# Side-chain recognition between a minibinder and an SRPBCC family protein

The target is an SRPBCC family protein from Actinomycetes.

Target sequence: MPRLDLRVDVAAPAATTGAALTDWARQGEWMLATTVRVTSGDGASVGSGLEAFTGVGPLGFTDTMRITAWEPPARCAVAHTGRLVRGTGEFVVVPRGDARSELVWSEDIALPLNLAFAPGVKWSLRRFATFAREYHA

Starting binder sequence: SPPLTARQLLPKIRRTADALAEAWADDGDDDADMPEPTLASVLEVAYTIIKENGGKDLVSVRTLAEVVALATPDERAAYDEAVRRVDQ

Predicted complex (target, then binder):
């Protein structure tokens, strides 16, 4: 199963980048056509449930997830638990000194959806870099 | 709120595809497994999602067909080729 790895440099400390990434309710400000909500737990612990909807009008889909690793600001992992989107995701924040960081976004989901989602995620990560640079909790 | 029509959807989808294509061009990285985004490739994603969902959302099936019908001939041809590839 091909693993999709995407990277983006962020002009913010790792702690800021991690906080911005995991502010689920605000993900729609940078992720293409997507809204996210916490469906169980506190959204900041192993076992928390998340639900994302991505779409334009009636053309869309739901991606349900459960947090499987929570190591802020450095790492968050999820299982994709839905019928349509199944597999794992991992978000790693690498410090690049005190004022900069790099986000590594990894998805291990089955073809053809893996390839279908890649351009949208890549574009969204470029928007994330701006969002995180300006992020205030 | 009332569902959007294909005439209302097409320009929104086209703006999405244009934004993706711009980001893709600016990256400078070529990934042989990730094709350059176009309107046809975004519509292919919609088709793939509907097919993986078993084709049971008849509103989405009809809406996608109507949006494709409003696309340019070249875009429709690219979409038709992509669908043939998906429908192995």
């Amino acid at each position: 199963m091909p693993r999709l790895d995407l990277r983006v440099d962020v002009a913010a400390p790792a702690a800021t980048t991690g906080a911005a990434l995991t502010d689920w309710a605000r993900q729609g400000e940078w992720m293409l056509a997507t809204t996210v909500r916490v469906t169980s737990g506190d959204g900041a612990s192993v076992g928390s449930g998340l639900e994302a909807f991505t779409g334009v009008g009636p053309l869309g889909f739901t991606d349900t997830m459960r947090i499987t690793a929570w190591e802020p600001p450095a790492r968050c992992a999820v299982a994709h638990t839905g019928r349509l989107v199944r597999g794992t995701g991992e978000f790693v924040v690498v410090p690049r000194g005190d004022a900069r960081s790099e986000l590594v976004w990894s998805e291990d989901i089955a073809l053809p959806l893996n390839l279908a989602f890649a351009p949208g995620v890549k574009w969204s990560l470029r928007r994330f870099a701006t969002f995180a640079r300006e992020y205030h909790a | 709120s009332p569902p959007l029509t294909a005439r209302q959807l097409l320009p929104k989808i086209r703006r999405t595809a244009d934004a993706l294509a711009e980001a893709w061009a600016d990256d400078g990285d070529d990934d042989a497994d990730m094709p350059e985004p176009t309107l046809a490739s975004v519509l292919e994603v919609a088709y793939t999602i509907i097919k993986e969902n078993g084709g049971k959302d008849l509103v989405s099936v009809r809406t996608l067909a109507e949006v494709v019908a409003l696309a340019t001939p070249d875009e429709r041809a690219a979409y038709d080729e992509a669908v043939r590839r998906v429908d192995q």

Every structure and outcome described here is computed, and none is measured.

## The first helix and the loop beyond it

The first variant changes binder Ala23 to Gly. In the first helix, the alanine rests against target Trp123 and Arg126, with a backbone hydrogen bond to the arginine. The swap is expected to leave binding about as it is. Gly23 retains only the hydrogen bond, while binder Met34 gains contact with target Lys122, perhaps in compensation. The starting sequence remains the working design.

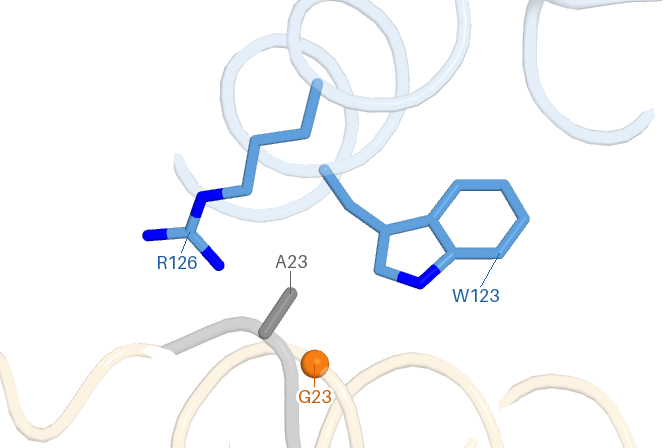
Binder Ala23 to Gly, with the old side chain gray, the new residue orange, and target Trp123 and Arg126 blue. In every panel, a dashed line is a polar contact in that particular model; only those that persist from model to model count as bonds in the text.

The next variant combines binder Leu9 to Ile with Asp31 to Phe. Leu9 lies against target Val56 and Pro58, whereas loop residue Asp31 has no steady partner. After these swaps, the binder is predicted to hold the target far more tightly than the working design does. The pose shifts, Ile9 keeps Val56, and Phe31 meets target Ala118, Pro119 and Lys122. An aromatic ring plausibly covers this largely nonpolar patch better than a carboxylate, although neither swap is tested alone. Both are carried forward.

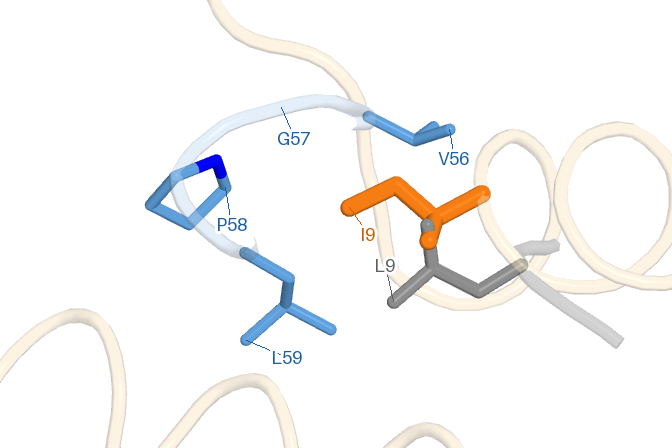
Binder Leu9 to Ile beside target Val56, Gly57, Pro58 and Leu59.

Binder Ala23 to Gly returns in this new setting, where the alanine touches target Pro119 and Trp123. This time, predicted binding gets better. Gly23 only grazes the target, but binder Glu22 now reaches target Trp123, and binder Asp26 reaches target Lys122 and Arg126. Removing the methyl group may let the helix settle closer in the shifted pose. The swap joins the working design.

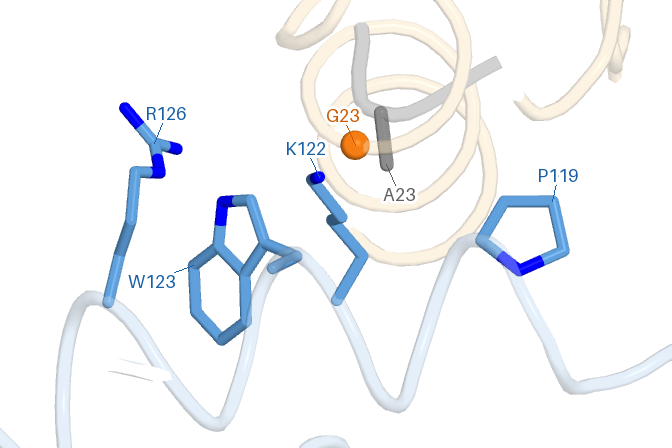
Binder Ala23 to Gly beside target Pro119, Lys122, Trp123 and Arg126.

Binder Glu22 to Asp is paired with Phe31 to Leu. Glu22 leans on target Trp123 and forms a salt bridge with Arg126, while Phe31 covers target Ala118 and Pro119. The modelled complex is likely much looser than with the working design. Asp22 hardly reaches Trp123 and lacks the bridge, and Leu31 keeps only Pro119. Lost reach at either site could be responsible.

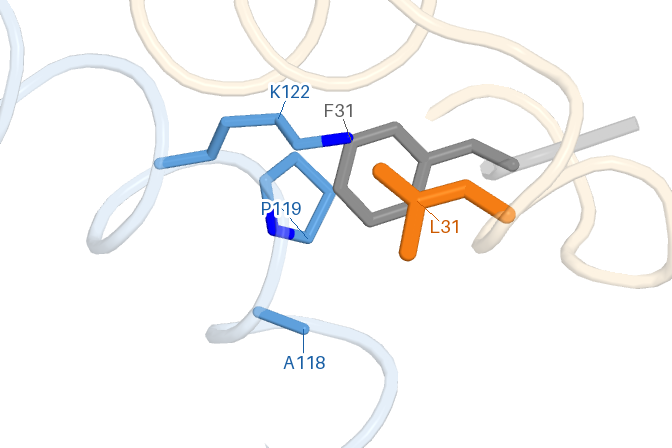
Binder Phe31 to Leu beside target Ala118, Pro119 and Lys122.

Binder Lys12 to Tyr replaces a first-helix residue that lies against target Val56. In a phrase, the prediction is much worse. Tyr12 still touches Val56, but binder Ile13 loses that valine and binder Ile49 loses target Gly60. The broad ring may disturb packing that a flexible lysine allows.

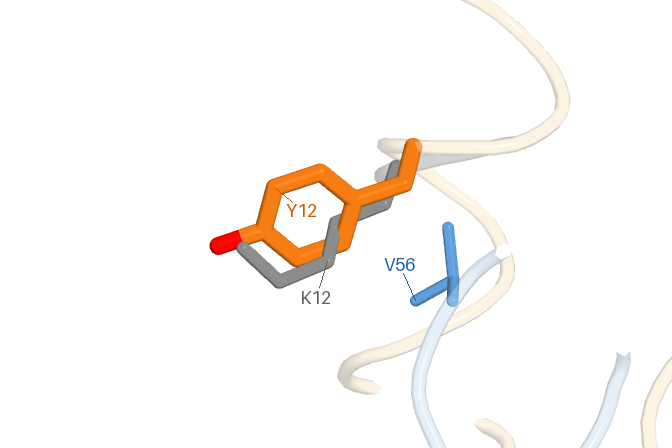
Binder Lys12 to Tyr beside target Val56.

Binder Leu20 to Ser alters a side chain that contacts target Leu32 and Pro119. The swap is expected to weaken binding greatly. No reliable pose emerges, so new contacts cannot be assigned. A small polar residue probably cannot replace the leucine's hydrophobic packing.

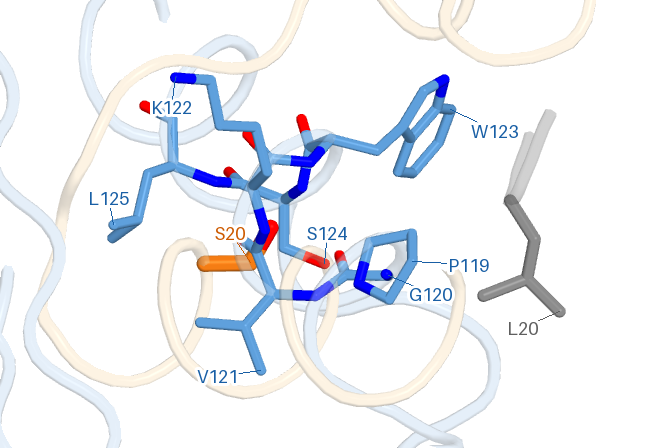
Binder Leu20 to Ser, overlaid on the earlier pose, near target Pro119 through Leu125.

Binder Lys12 to Leu comes with Trp24 to Asp. The old residues touch target Val56 and Pro119, respectively. With both swaps, the binder is predicted to grip far more loosely than the working design, and its placement is uncertain. Trading an aromatic ring against proline for a charge is a plausible cause, though Leu12 may contribute.

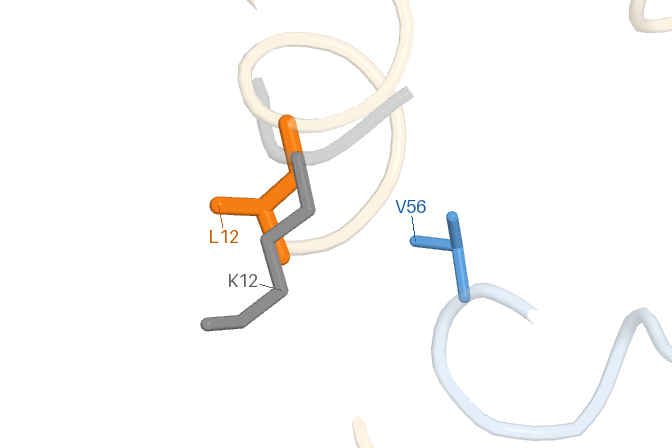
Binder Lys12 to Leu beside target Val56.

Another variant joins binder Lys12 to Arg with Phe31 to Leu. Lys12 starts against target Val56, and Phe31 against target Ala118 and Pro119. For this pair, computed binding gets much worse. Arg12 keeps Val56, but Leu31 holds only Pro119, the pose moves, and binder Asp27 loses its salt bridge to target Lys122. Both variants bearing Leu31 fare badly, which suggests that the ring matters without isolating its effect.

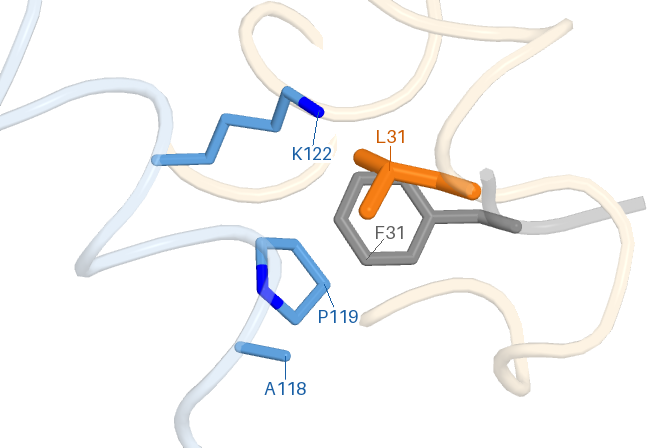
Binder Phe31 to Leu with target Ala118, Pro119 and Lys122.

## Contacts along the first and second helices

Binder Ala19 to Gln accompanies Ile50 to Val. Ala19 nestles against target Leu32 and Trp123, while Ile50, in the second helix, just brushes target Leu59. The resulting complex is predicted to be far looser. Gln19 only skims Trp123, Val50 has no steady contact, and binder Glu22 no longer lies against Trp123. Glutamine may be too large for this site, though the valine's share is unknown.

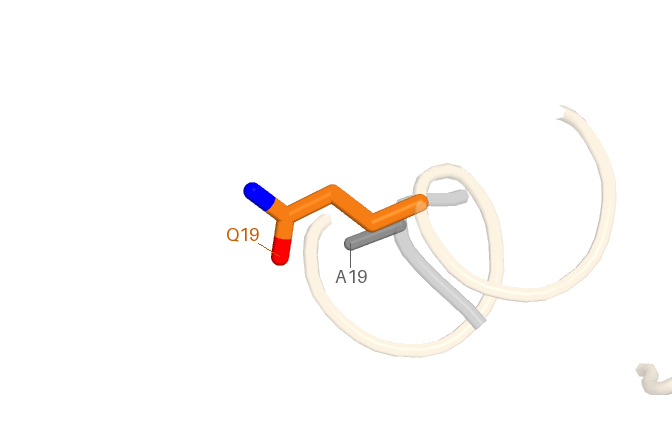
Binder Ala19 to Gln, with the old binder overlaid on the new pose.

Binder Glu52 to Arg reverses a charge in the second helix. The glutamate touches target Leu84 and has a backbone hydrogen bond with target Arg83. Put briefly, the computed result is far worse. The variant has no dependable pose, but repulsion between the new arginine and Arg83 is a reasonable guess at the cause.

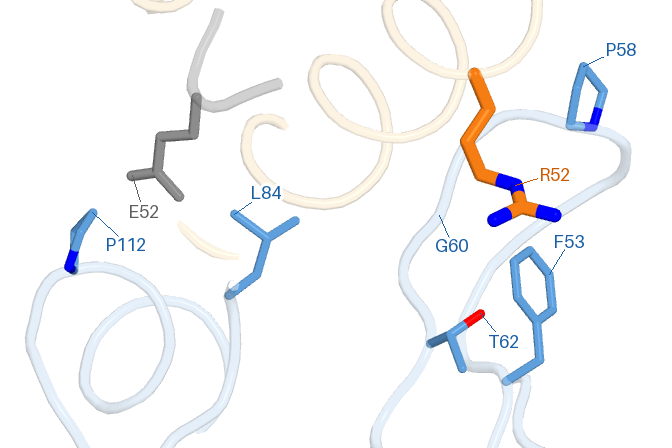
Binder Glu52 to Arg, overlaid on the earlier pose, with target residues including Pro58, Leu84 and Pro112.

Binder Leu4 to Met is combined with Leu20 to Lys. Leu4, in a loop, scarcely meets target Gly57, whereas Leu20 sits against target Leu32 and Pro119. The pair is expected to weaken binding sharply, and the new contacts cannot be placed with confidence. A charge at the nonpolar site of Leu20 seems the likelier cause, in keeping with the serine result.

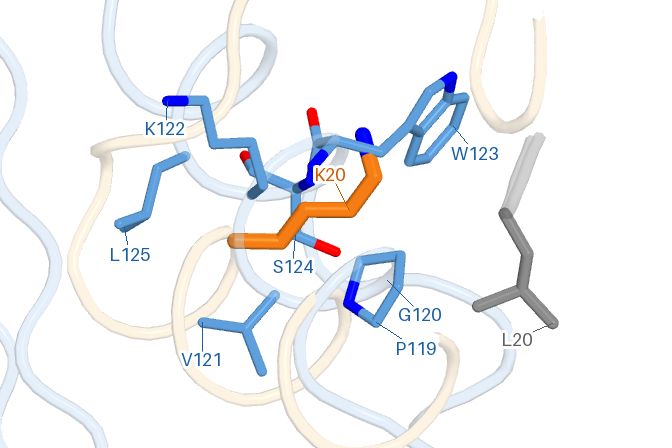
Binder Leu20 to Lys, overlaid on the earlier pose, near target Pro119 through Leu125.

Next come binder Leu20 to Gly and Asp27 to Gly. Leu20 contacts target Leu32 and Pro119, and Asp27 forms a salt bridge with target Lys122. After these swaps, the modelled binder holds on far more loosely, with no trustworthy pose. Losing the leucine probably leaves a gap, and two more glycines may also destabilize the helix.

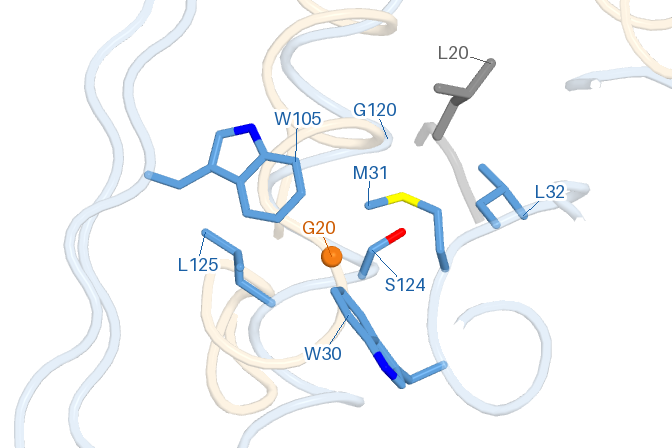
Binder Leu20 to Gly, overlaid on the earlier pose, with target residues including Trp30, Leu32 and Gly120.

## The third helix and the charged edge

Binder Leu20 to Ile is paired with Thr63 to Ile. Leu20 touches target Leu32 and Pro119, while Thr63, in the third helix, touches target Pro58 and Leu59. Here, predicted binding stays about where it was. Both isoleucines keep those partners, although binder Asp27 loses its salt bridge to target Lys122. Position 20 apparently accepts another hydrophobic side chain of similar size. Neither swap is retained.

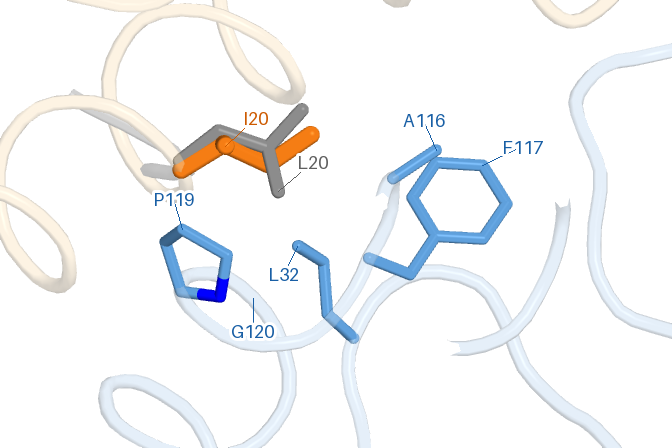
Binder Leu20 to Ile beside target Leu32, Ala116, Phe117, Pro119 and Gly120.

Binder Glu22 to Trp and Asp26 to Gln replace two acids that form salt bridges with target Arg126. Glu22 also lies against target Trp123, and Asp26 against target Lys122 and Arg126. The modelled complex is likely about as tight as with the working design. Trp22 spreads over Trp123 and Arg126, and Gln26 keeps Lys122, so new packing may offset the lost charge pairs. The working design is unchanged.

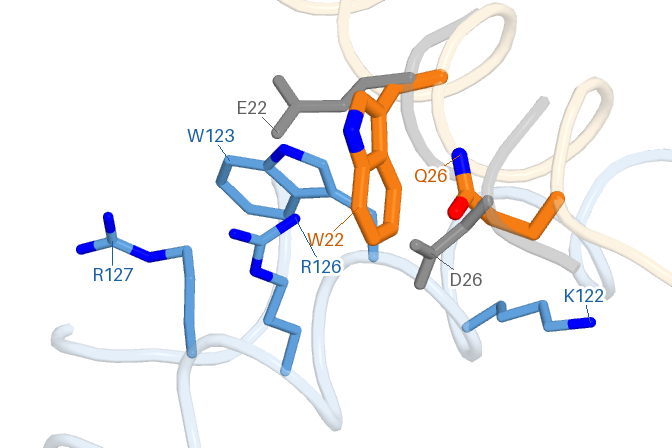
Binder Glu22 to Trp and Asp26 to Gln beside target Lys122, Trp123, Arg126 and Arg127.

Binder Asp27 to Gly now comes with Ser60 to Ala. Asp27 pairs with target Lys122, and Ser60, in the third helix, hydrogen bonds to the backbone of target Pro58. In a word, the prediction is better. Gly27 only brushes Lys122, and Ala60 lightly touches target Pro58 and Leu59. Packing is also lost between binder Leu20 and target Pro119, and between binder Asp26 and target Arg126. These contacts do not explain the gain. Both swaps enter the working design.

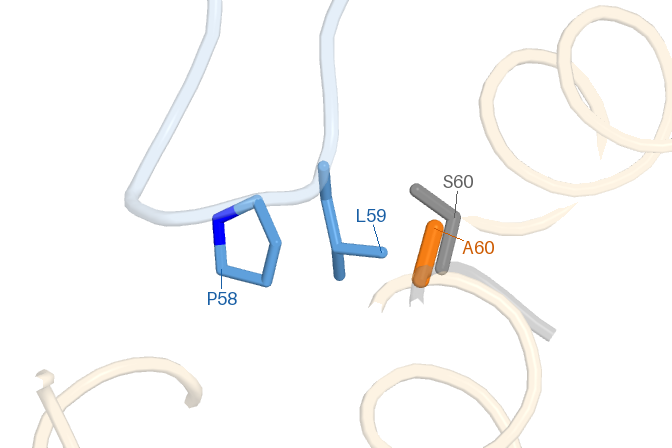
Binder Ser60 to Ala beside target Pro58 and Leu59.

Binder Glu22 to Lys is combined with Phe31 to Ala. Glu22 now hydrogen bonds to target Trp123 and rests against it, while Phe31 covers target Ala118, Pro119 and Lys122. The swaps are expected to weaken binding. Lys22 hardly meets Trp123, and Ala31 has no lasting contact. The missing ring, a positive charge near target Arg126, or both could account for the decline.

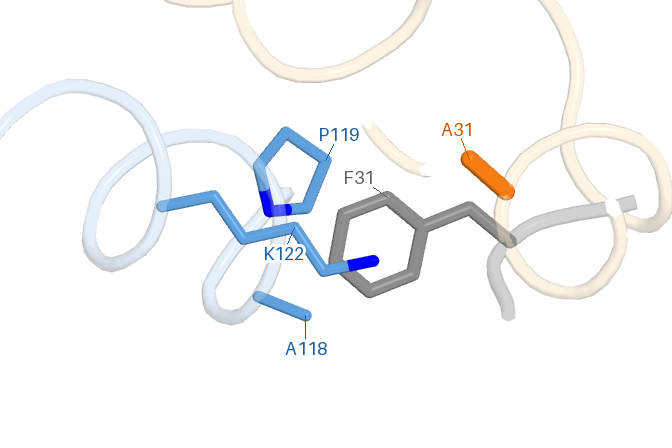
Binder Phe31 to Ala beside target Ala118, Pro119 and Lys122.

Binder Thr48 to Leu accompanies Thr63 to Tyr. Thr48, in the second helix, has no steady partner, and Thr63 lies against target Pro58 and Leu59. After these swaps, the binder is predicted to hold on more loosely than the working design. Leu48 gains no steady contact and Tyr63 keeps the same partners, so the contacts offer no clear explanation. Neither swap is kept.

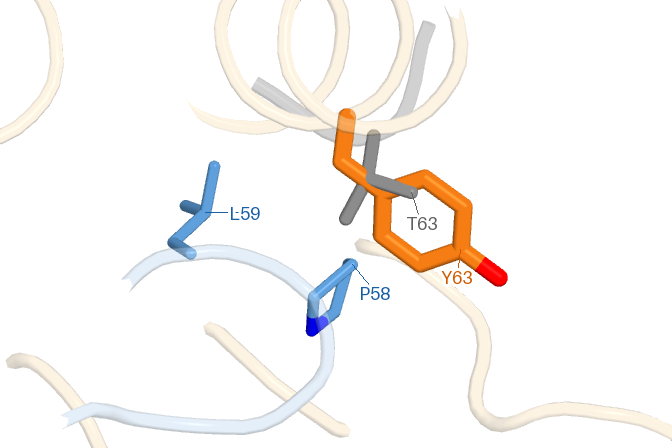
Binder Thr63 to Tyr beside target Pro58 and Leu59.

## The interface as a whole

The best design carries Leu9 to Ile, Ala23 to Gly, Asp27 to Gly, Asp31 to Phe and Ser60 to Ala. Its interface is modelled with confidence, and it is predicted to bind far better than the starting design.

Final binder sequence: SPPLTARQILPKIRRTADALAEGWADGGDDFADMPEPTLASVLEVAYTIIKENGGKDLVAVRTLAEVVALATPDERAAYDEAVRRVDQ

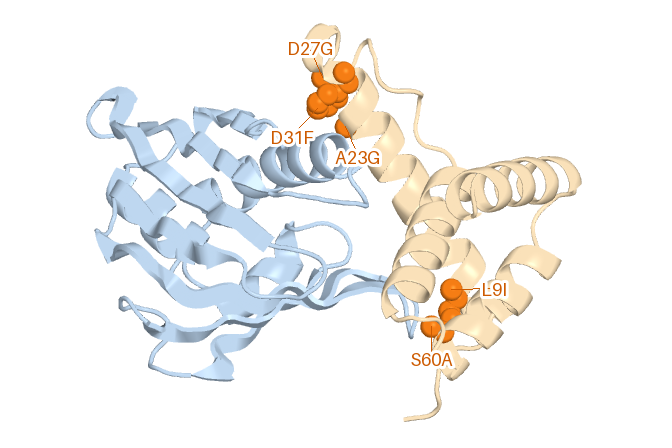
The final complex, with the target pale blue, the binder pale orange, and side chains that differ from the start as orange spheres.

The predictions favor a binder that covers the target's nonpolar patches with well-sized side chains. Binder position 20 calls for leucine or a similar hydrophobic residue against target Leu32. Aromatic residues suit binder positions 24 and 31, around target Pro119. Binder Ile9, Lys12 and Ile13 gather at target Val56, binder Ile49 meets target Phe61 and Leu113, and binder Val59 and Thr63 cover target Pro58.

Small residues are favored at binder position 19 and, once Ile9 and Phe31 are present, at position 23. Gly27 and Ala60 are favored as a pair. Acids at binder positions 22, 26 and 52 suit the surroundings of target Arg126 and Arg83, although Trp22 with Gln26 serves about equally well.

The predictions argue most directly against serine at binder position 20, tyrosine at 12 and arginine at 52. Paired swaps add less certain warnings against lysine or glycine at 20, a larger residue at 19, and removing the rings at 24 or 31. Overall, they favor preserving hydrophobic fit over keeping every salt bridge.